Designing a small protein binder for Cirhin

A methionine lies on one of the strands of the Cirhin site studied here, offering a flexible, sulfur-containing side chain on a surface that also carries several phenylalanines and arginines. We follow a 63-residue minibinder as it is mutated against this surface. All structures and effects here come from computation, and none from experiment.

Target sequence: MAEFKVHRVRFFDYMPTAIRAMAFNHRTERLAVARADGALEIFNFADNYFQEKVIPGQDGRAAEALCWLGQRLFSAGLNGEITEYDLENLRPRYTVEAYGGPIWSISSNSQGTLLAVGCEDGTVKIFEILEERIQFQRNLDRQKGKIQIDHGVFLLFNW

Starting binder: SDIPEIESATVRPASGGNVIIELRFKNGDVANLLYDEPSNKLFVILETKDGERYLYMIELPRS

Modelled complex:
Amino acid sequence: MAEFKVHRVRFFDYMPTAIRAMAFNHRTERLAVARADGALEIFNFADNYFQEKVIPGQDGRAAEALCWLGQRLFSAGLNGEITEYDLENLRPRYTVEAYGGPIWSISSNSQGTLLAVGCEDGTVKIFEILEERIQFQRNLDRQKGKIQIDHGVFLLFNW
Amino acid sequence: SDIPEIESATVRPASGGNVIIELRFKNGDVANLLYDEPSNKLFVILETKDGERYLYMIELPRS
């Protein structure tokens, strides 16, 4: 059944930049939005549909893709970096390089143990998801469509 | 009516096989749409040329 809700957000002191990526978390009912200036916005859909958090951006660090894993949020962008965010303190927790040029996509497997990024060089980089960091696991050469590893499915892509 | 015409539409991939659709309207408004297939919900962020932002969530029927 269709349900339509309107929530008006007032204009901030600055003009918002273009949206580059969005990701919805089904368990927490939060929508993450990445802006062209590198800002990250978290909208709460569990309650009154409001902007709950803003992480200020930095030049050159705009995310092109976002991925939720439980309470954890990961981004990847054209600078070739993967970032996990500290959503309590509203700042990046850490950044790692994928070494494949710009990153256009990011996804986790269904078990939440692996993170895959699609790089402009045509490869997919697989990282193991650990409690306090991610760790490079392997490189997959030129890929199309979806990828299945360890009974997880990554819906990555480009070419 | 006063419904603006679409100037352009672009599609970008999102995680989990979803897509983001950006609609730019001739009047300067911009909408970004995300369909979340697991929840069957459509999210819309509409940003008007005058700087107002509207956030929508639409639950779609499954059958």

The binder begins with five strands at the interface. Its first three meet the target's Ile19 to Phe24, while the fourth and fifth reach the target's Arg35, Phe43, Phe45 and Tyr49, with the fifth also running beside the target's N-terminal segment. Each step mutates the working design, meaning the best design so far, and is compared with it. Mutations always refer to the binder.

Step 1. L60E leaves the ranking about where it was. Neither leucine nor glutamate at this loop position keeps a steady contact with the target, so the new charge probably has little to act on. The starting binder remains the working design.

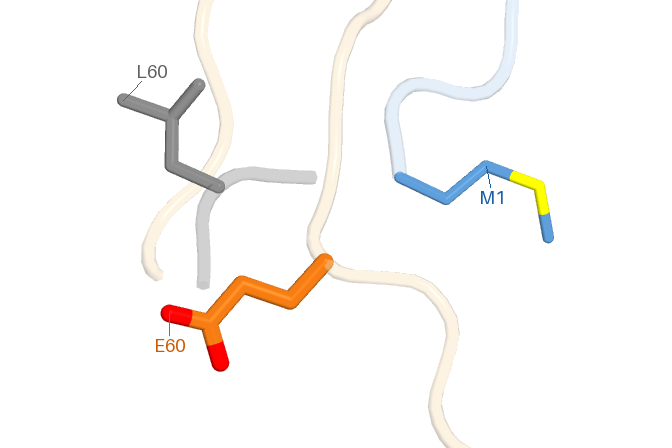
L60E near target Met1, with the old side chain in gray, the new one in orange and target residues in blue. Each close-up shows one of several predicted models, with close polar atoms joined by dashes; the text counts only contacts that most of the models share.

Step 2. With S15R, predicted affinity decreases. Binder Ser15, in a loop, hydrogen bonds to the backbone of target Leu66 and rests against Cys67. Arginine keeps the Cys67 contact but loses the bond, suggesting that a short polar side chain suits this close approach to the target's backbone. Serine stays.

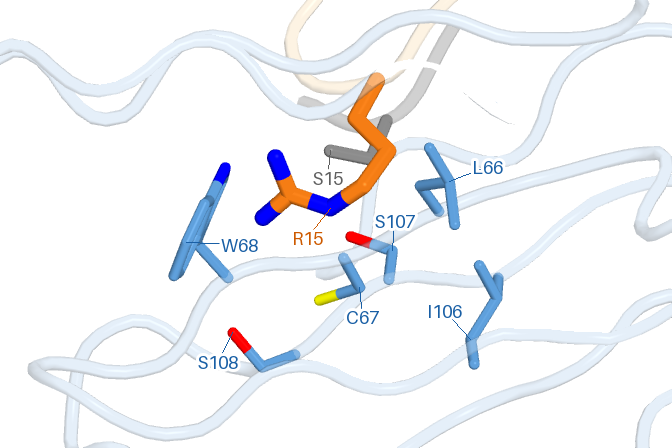
S15R with target Leu66, Cys67 and Trp68.

Step 3. R53W+E59H ranks lower. On strand 5, binder Arg53 forms a salt bridge with target Glu41, although it also sits near the like charge of Arg35. Tryptophan gives up that bridge, lies against target Val9, Phe11, Arg35 and Phe43, and makes a backbone hydrogen bond with Val9. Histidine at 59 removes a like-charge pairing with target Glu3 but only grazes the N-terminus. The added contacts do not explain the decline, and the pair is dropped.

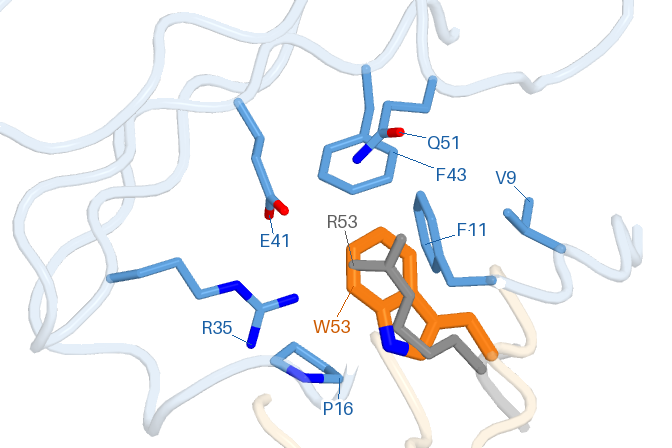
R53W among target Val9, Phe11, Arg35, Glu41 and Phe43.

Step 4. G17S makes no real difference to the ranking. Binder Gly17, on strand 2, only brushes target Leu155, and serine finds no lasting partner. The position appears peripheral, and the working design keeps its glycine.

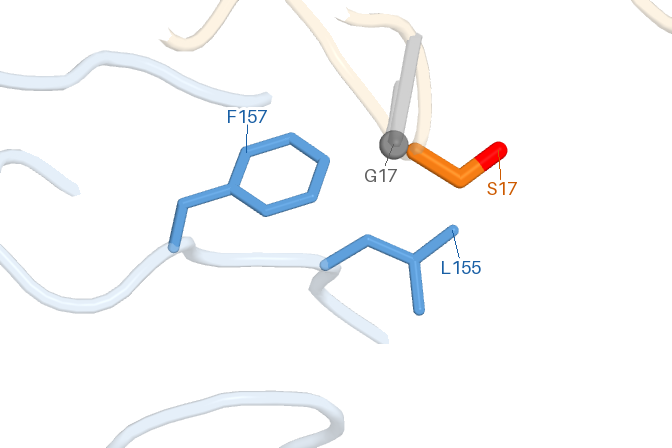
G17S near target Leu155 and Phe157.

Step 5. Y54L+L55S is inferior by the score. At position 54 on strand 5, leucine leans on target Arg8 as tyrosine did. The larger change is next door, where binder Leu55 lies against target Phe43 and Phe45. Serine leaves both rings and instead touches target Val9, with a hydrogen bond between their backbones. Lost hydrophobic contact is the likely cost, although the mutations are not separated. Neither is kept.

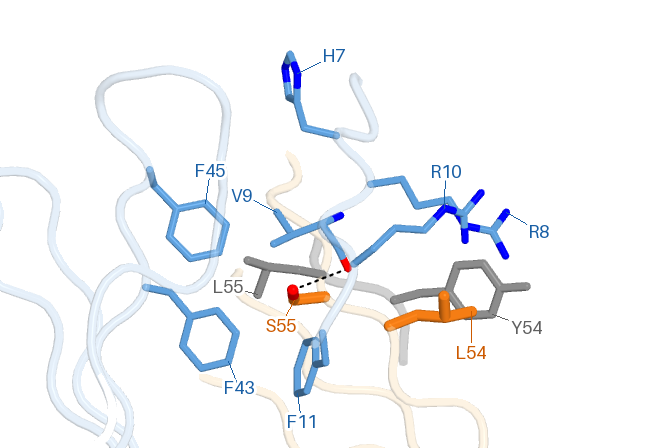
L55S and Y54L with target Arg8, Val9, Phe43 and Phe45.

Step 6. E52N+R53Y ranks level with the working design. On strand 5, binder Asn52 hydrogen bonds to target Arg10, whereas the glutamate only skimmed Arg8. Tyrosine at 53 loses the Glu41 salt bridge, but contacts target Phe11, Tyr14, Pro16 and Phe43 and hydrogen bonds to Arg35 and the Phe11 backbone. Gains and losses may cancel, which shows that more contacts need not mean a higher rank. The working design is unchanged.

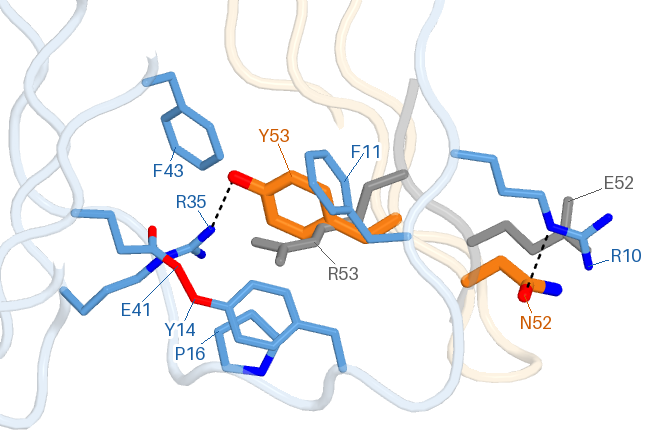
R53Y and E52N with target Arg10, Phe11, Tyr14, Pro16, Arg35 and Phe43.

Step 7. S39N increases predicted affinity. Binder Ser39, in the loop between strands 3 and 4, makes only glancing contact with target Phe24 and His26. Asparagine reaches a little farther, and its amide hydrogen bonds to His26. Elsewhere, binder Ile45 gains contact with target Leu31 and Phe43, and binder Glu47 with Pro16, while some packing on Met22, Phe24 and His26 is lost. The benefit may come from both the bond and this resettling. S39N enters the working design.

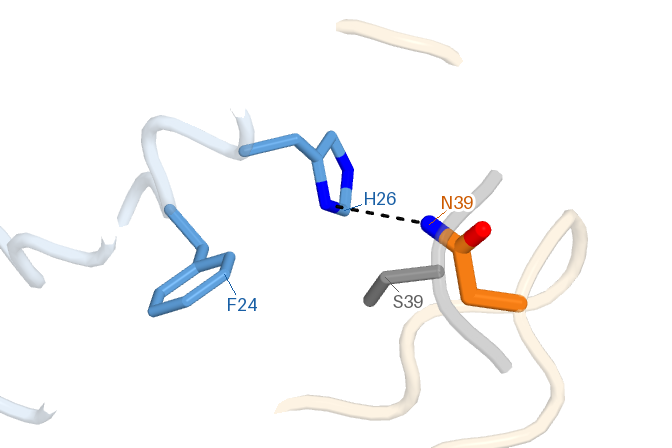
S39N beside target Phe24 and His26.

Step 8. For L55M+E59D, the ranking holds steady. In the working design, binder Leu55 now touches target Phe43, Phe45, Tyr49 and Phe50. Methionine, also nonpolar and similar in size, preserves all of these and adds packing and a backbone hydrogen bond with target His7. Aspartate at 59 bonds backbone to backbone with target Glu3 but brings a like charge close to it. The aromatic cluster seems to tolerate methionine, though neither mutation is adopted.

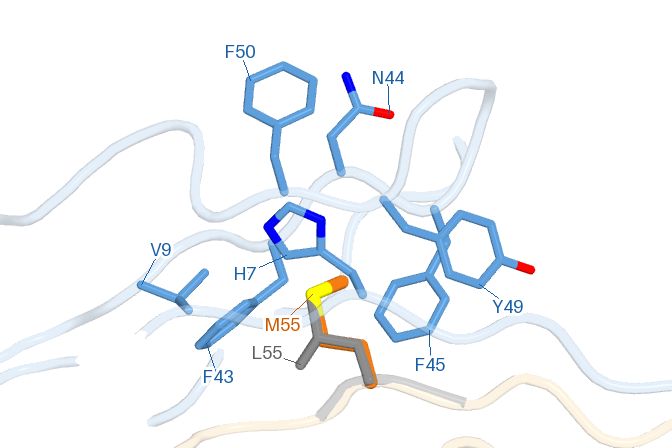
L55M with target His7, Phe43, Phe45, Tyr49 and Phe50.

Step 9. L55Y ranks far worse. Of the aromatic residues that leucine touches, tyrosine retains only target Phe43, and binder Ile45 and Glu47 also lose packing. A large, rigid ring apparently cannot fit where the aliphatic side chain does, so an aromatic patch does not always favor an aromatic partner. Leucine stays.

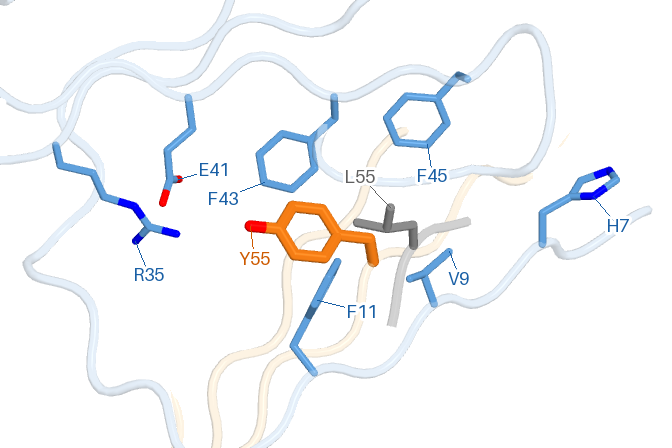
L55Y with target Val9, Phe11, Phe43 and Phe45.

Step 10. Predicted affinity falls with E47M+Y56F. Binder Glu47, on strand 4, rests on target Pro16 and forms a salt bridge with Arg35, while methionine holds no stable contact. On strand 5, phenylalanine at 56 settles against target Phe4, which the tyrosine only brushed. The lost charge pair is the more plausible cause, but this step cannot isolate it. Both mutations are set aside.

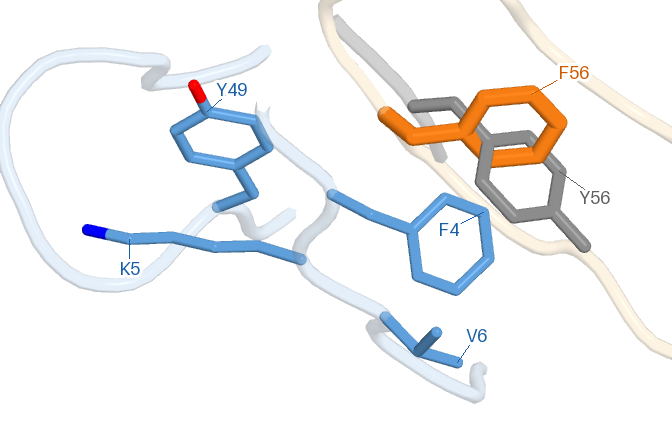
Y56F with target Phe4, Lys5, Val6 and Tyr49.

Step 11. R24K has no appreciable effect on rank. Binder Arg24, on strand 2, is at the very edge of contact with target Ala18, and lysine keeps the charge without engaging the target. Little changes chemically, and arginine is retained.

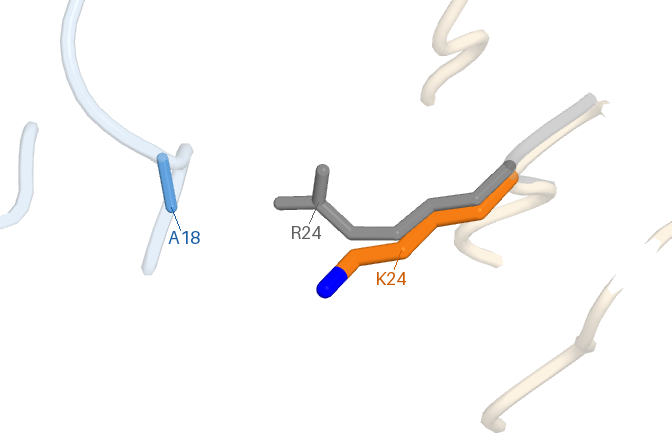
R24K near target Ala18.

Step 12. The design with R12Y+P13R ranks worse. On strand 1, binder Arg12 lies along target Arg20 and hydrogen bonds to the backbone of Ile19 and Arg20. Tyrosine, lacking arginine's flexible reach and array of hydrogen bond donors, hardly meets either residue. Replacing binder Pro13 also trades packing on target Phe157 for a faint contact with Asn158. Either loss could matter, and the pair is discarded.

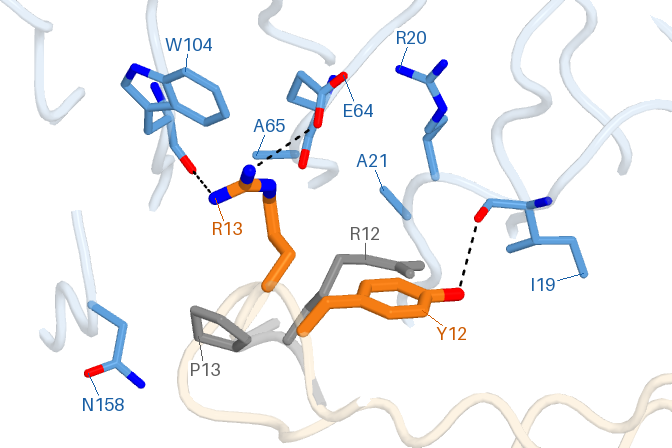
P13R and R12Y with target Ile19, Arg20 and Asn158.

Step 13. L34A brings a large decrease in predicted affinity. Binder Leu34, on strand 3, covers target Met22 and Ala23, whereas alanine reaches only Met22. Binder Ile45 also loses target Leu31, and binder Pro13 loses Phe157. Shrinking the side chain probably leaves a gap in the hydrophobic center of the interface. The working design keeps Leu34.

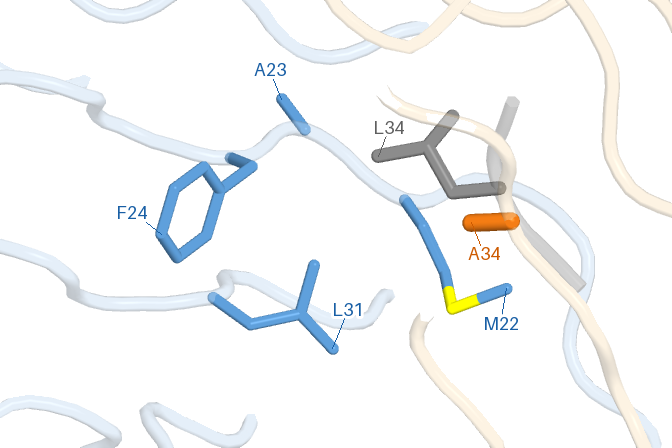
L34A with target Met22, Ala23, Phe24 and Leu31.

Step 14. L55R is far inferior by the score. Arginine touches target Val9 and Phe43 but abandons leucine's contacts with Phe45, Tyr49 and Phe50, and binder Ile45 comes away from target Met22 and Phe43. A charged group is costly to bury among aromatic rings, which may be why it lies elsewhere. The mutation is rejected.

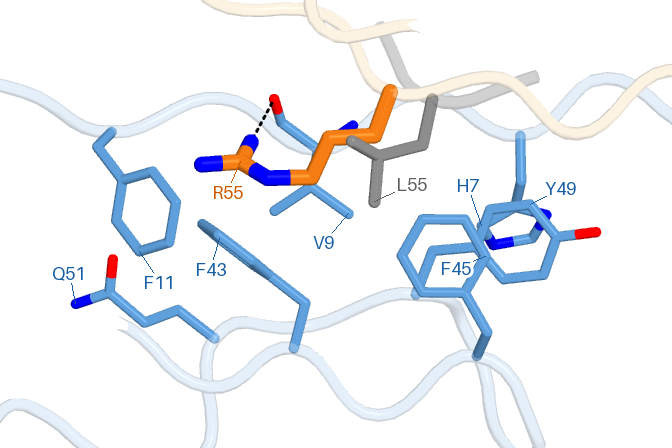
L55R with target Val9, Phe43, Phe45 and Tyr49.

Step 15. E47K+L55V ranks much lower. Lysine at 47 replaces the salt-bridge partner of target Arg35 with a positive charge and scarcely reaches Pro16. The shorter valine at 55 holds target Phe43 and Phe45 and gains Phe11 and a backbone bond with Val9, but loses Tyr49 and Phe50. The whole binder shifts on the target. Both mutations plausibly contribute, and neither is carried forward.

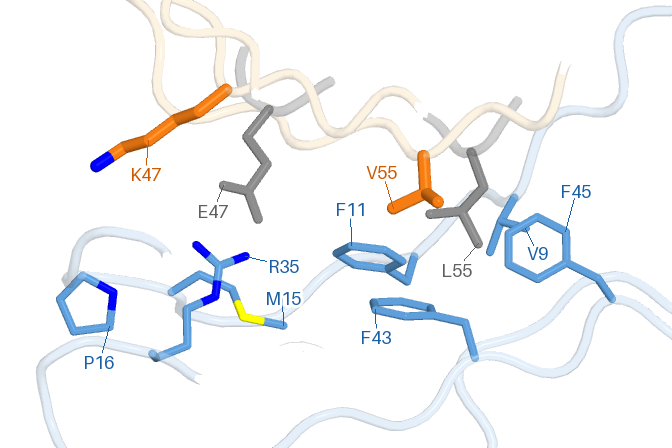
L55V and E47K with target Phe11, Pro16, Arg35, Phe43 and Phe45.

Step 16. L34M lowers predicted affinity. Like alanine, methionine at binder position 34 keeps target Met22 but loses Ala23, and binder Ile45 loses its packing on target Met22, Leu31 and Phe43. Hydrophobic bulk alone seems insufficient, and leucine's branched shape may help seat the neighboring strand. Leu34 remains.

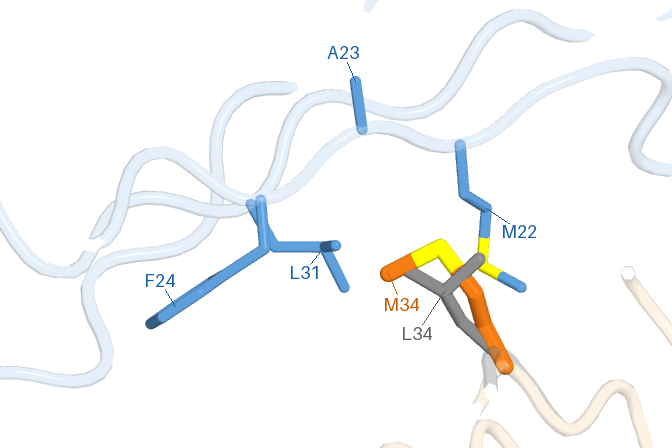
L34M with target Met22, Ala23, Phe24 and Leu31.

Step 17. S15R+Y56F ranks below the working design. Binder Arg15 now contacts target Cys67 and Ser107 and hydrogen bonds to Ser108, but again forfeits serine's bond to the Leu66 backbone. Binder Phe56 rests on target Val6, where tyrosine made only light contacts nearby. Since S15R also ranks worse alone in step 2, it is a reasonable suspect, while the separate effect of Y56F is unknown. Neither is kept.

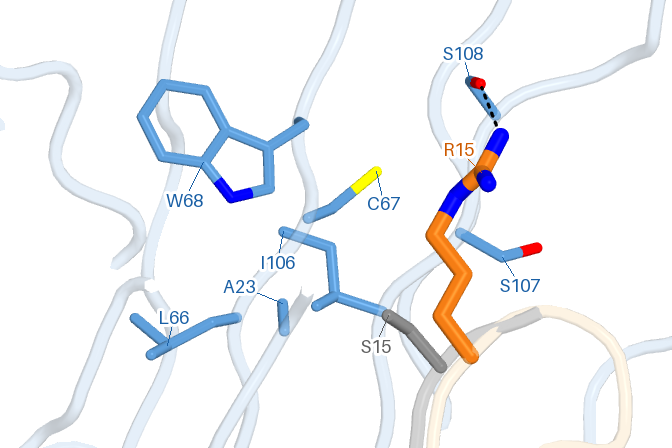
S15R with target Leu66, Cys67, Ser107 and Ser108.

Step 18. With A14L+N32H, the design ranks far higher. Binder Ala14, on strand 1, falls almost short of target Met22 and Phe157, whereas leucine packs against Met22. On strand 3, histidine at 32 contacts target Ile19 as asparagine did. The surroundings rearrange too: binder Asn18 meets Met22, binder Ile20 meets Ile19, and binder Arg12 gains a salt bridge with target Glu64. The backbone bonds to target Ile19 and Leu66 are lost, as is the Phe157 contact. Fuller burial of Met22 is an attractive explanation, but neither mutation is tested alone. Both join the working design.

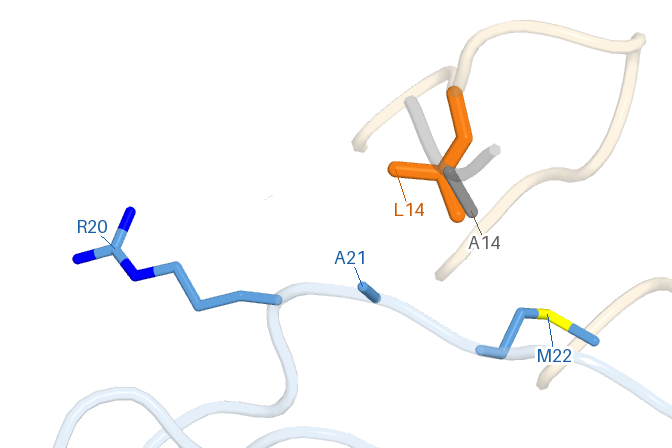
A14L with target Arg20, Ala21 and Met22, the old binder laid onto the new pose.

Step 19. N39D+F43Y sharply decreases predicted affinity. By now binder Asn39 only brushes target Phe24 and His26, and aspartate likewise makes little contact. Binder Phe43, on strand 4, sits against target Phe24, Leu31 and Phe45. Tyrosine keeps the two rings but loses Leu31, and farther away binder Leu14 and Asn18 lose Met22. A hydroxyl may fit poorly in this nonpolar patch, though the new charge at 39 could share the blame. The pair is not adopted.

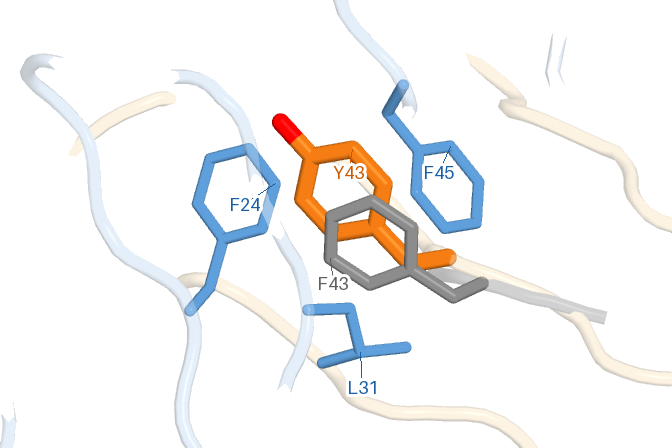
F43Y with target Phe24, Leu31 and Phe45.

The best design overall is the one from step 18, carrying A14L+N32H+S39N. It ranks far better than the start, and its interface is predicted with confidence.

Final binder: SDIPEIESATVRPLSGGNVIIELRFKNGDVAHLLYDEPNNKLFVILETKDGERYLYMIELPRS

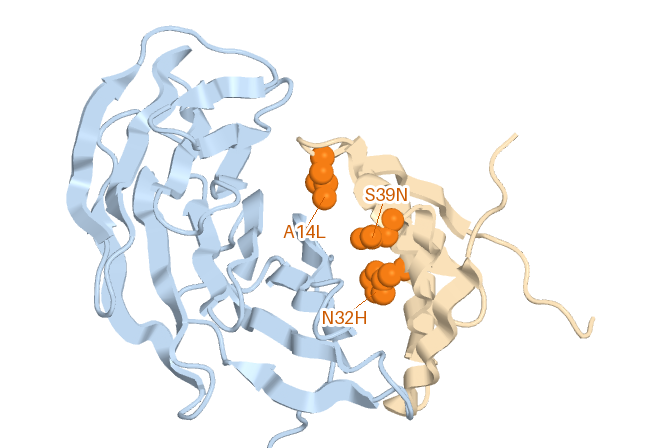
The final complex, with the target in pale blue, the binder in pale orange and side chains that differ from the start as orange spheres.

The predictions favor a binder that covers two hydrophobic areas of Cirhin with closely fitting side chains. Around target Ile19 and Met22, the best design uses Leu14, Ile20, His32 and Leu34, and at position 34 leucine outranks both alanine and methionine. Over the target's aromatic rings and Leu31, it uses Phe43, Ile45, Leu55 and Met57. Position 55 appears to need a medium-sized aliphatic side chain that spans target Phe43, Phe45, Tyr49 and Phe50, meaning leucine or possibly methionine.

Around these areas, the predictions favor specific polar partners: binder Glu47 for target Arg35, binder Arg12 for the Arg20 backbone and Glu64, and a small serine at 15, which finally bonds to the backbone of target Trp104. Asparagine is preferred to serine at 39, although its bond to His26 does not persist. The mutations tried at binder positions 17, 24 and 60 matter little. The clearest things to avoid are tyrosine or arginine at 55, alanine or methionine at 34, and arginine at 15. On the weaker evidence of paired mutations, the predictions also argue against shortening the side chain at 55, replacing Glu47 or Arg12, and adding a hydroxyl to binder Phe43.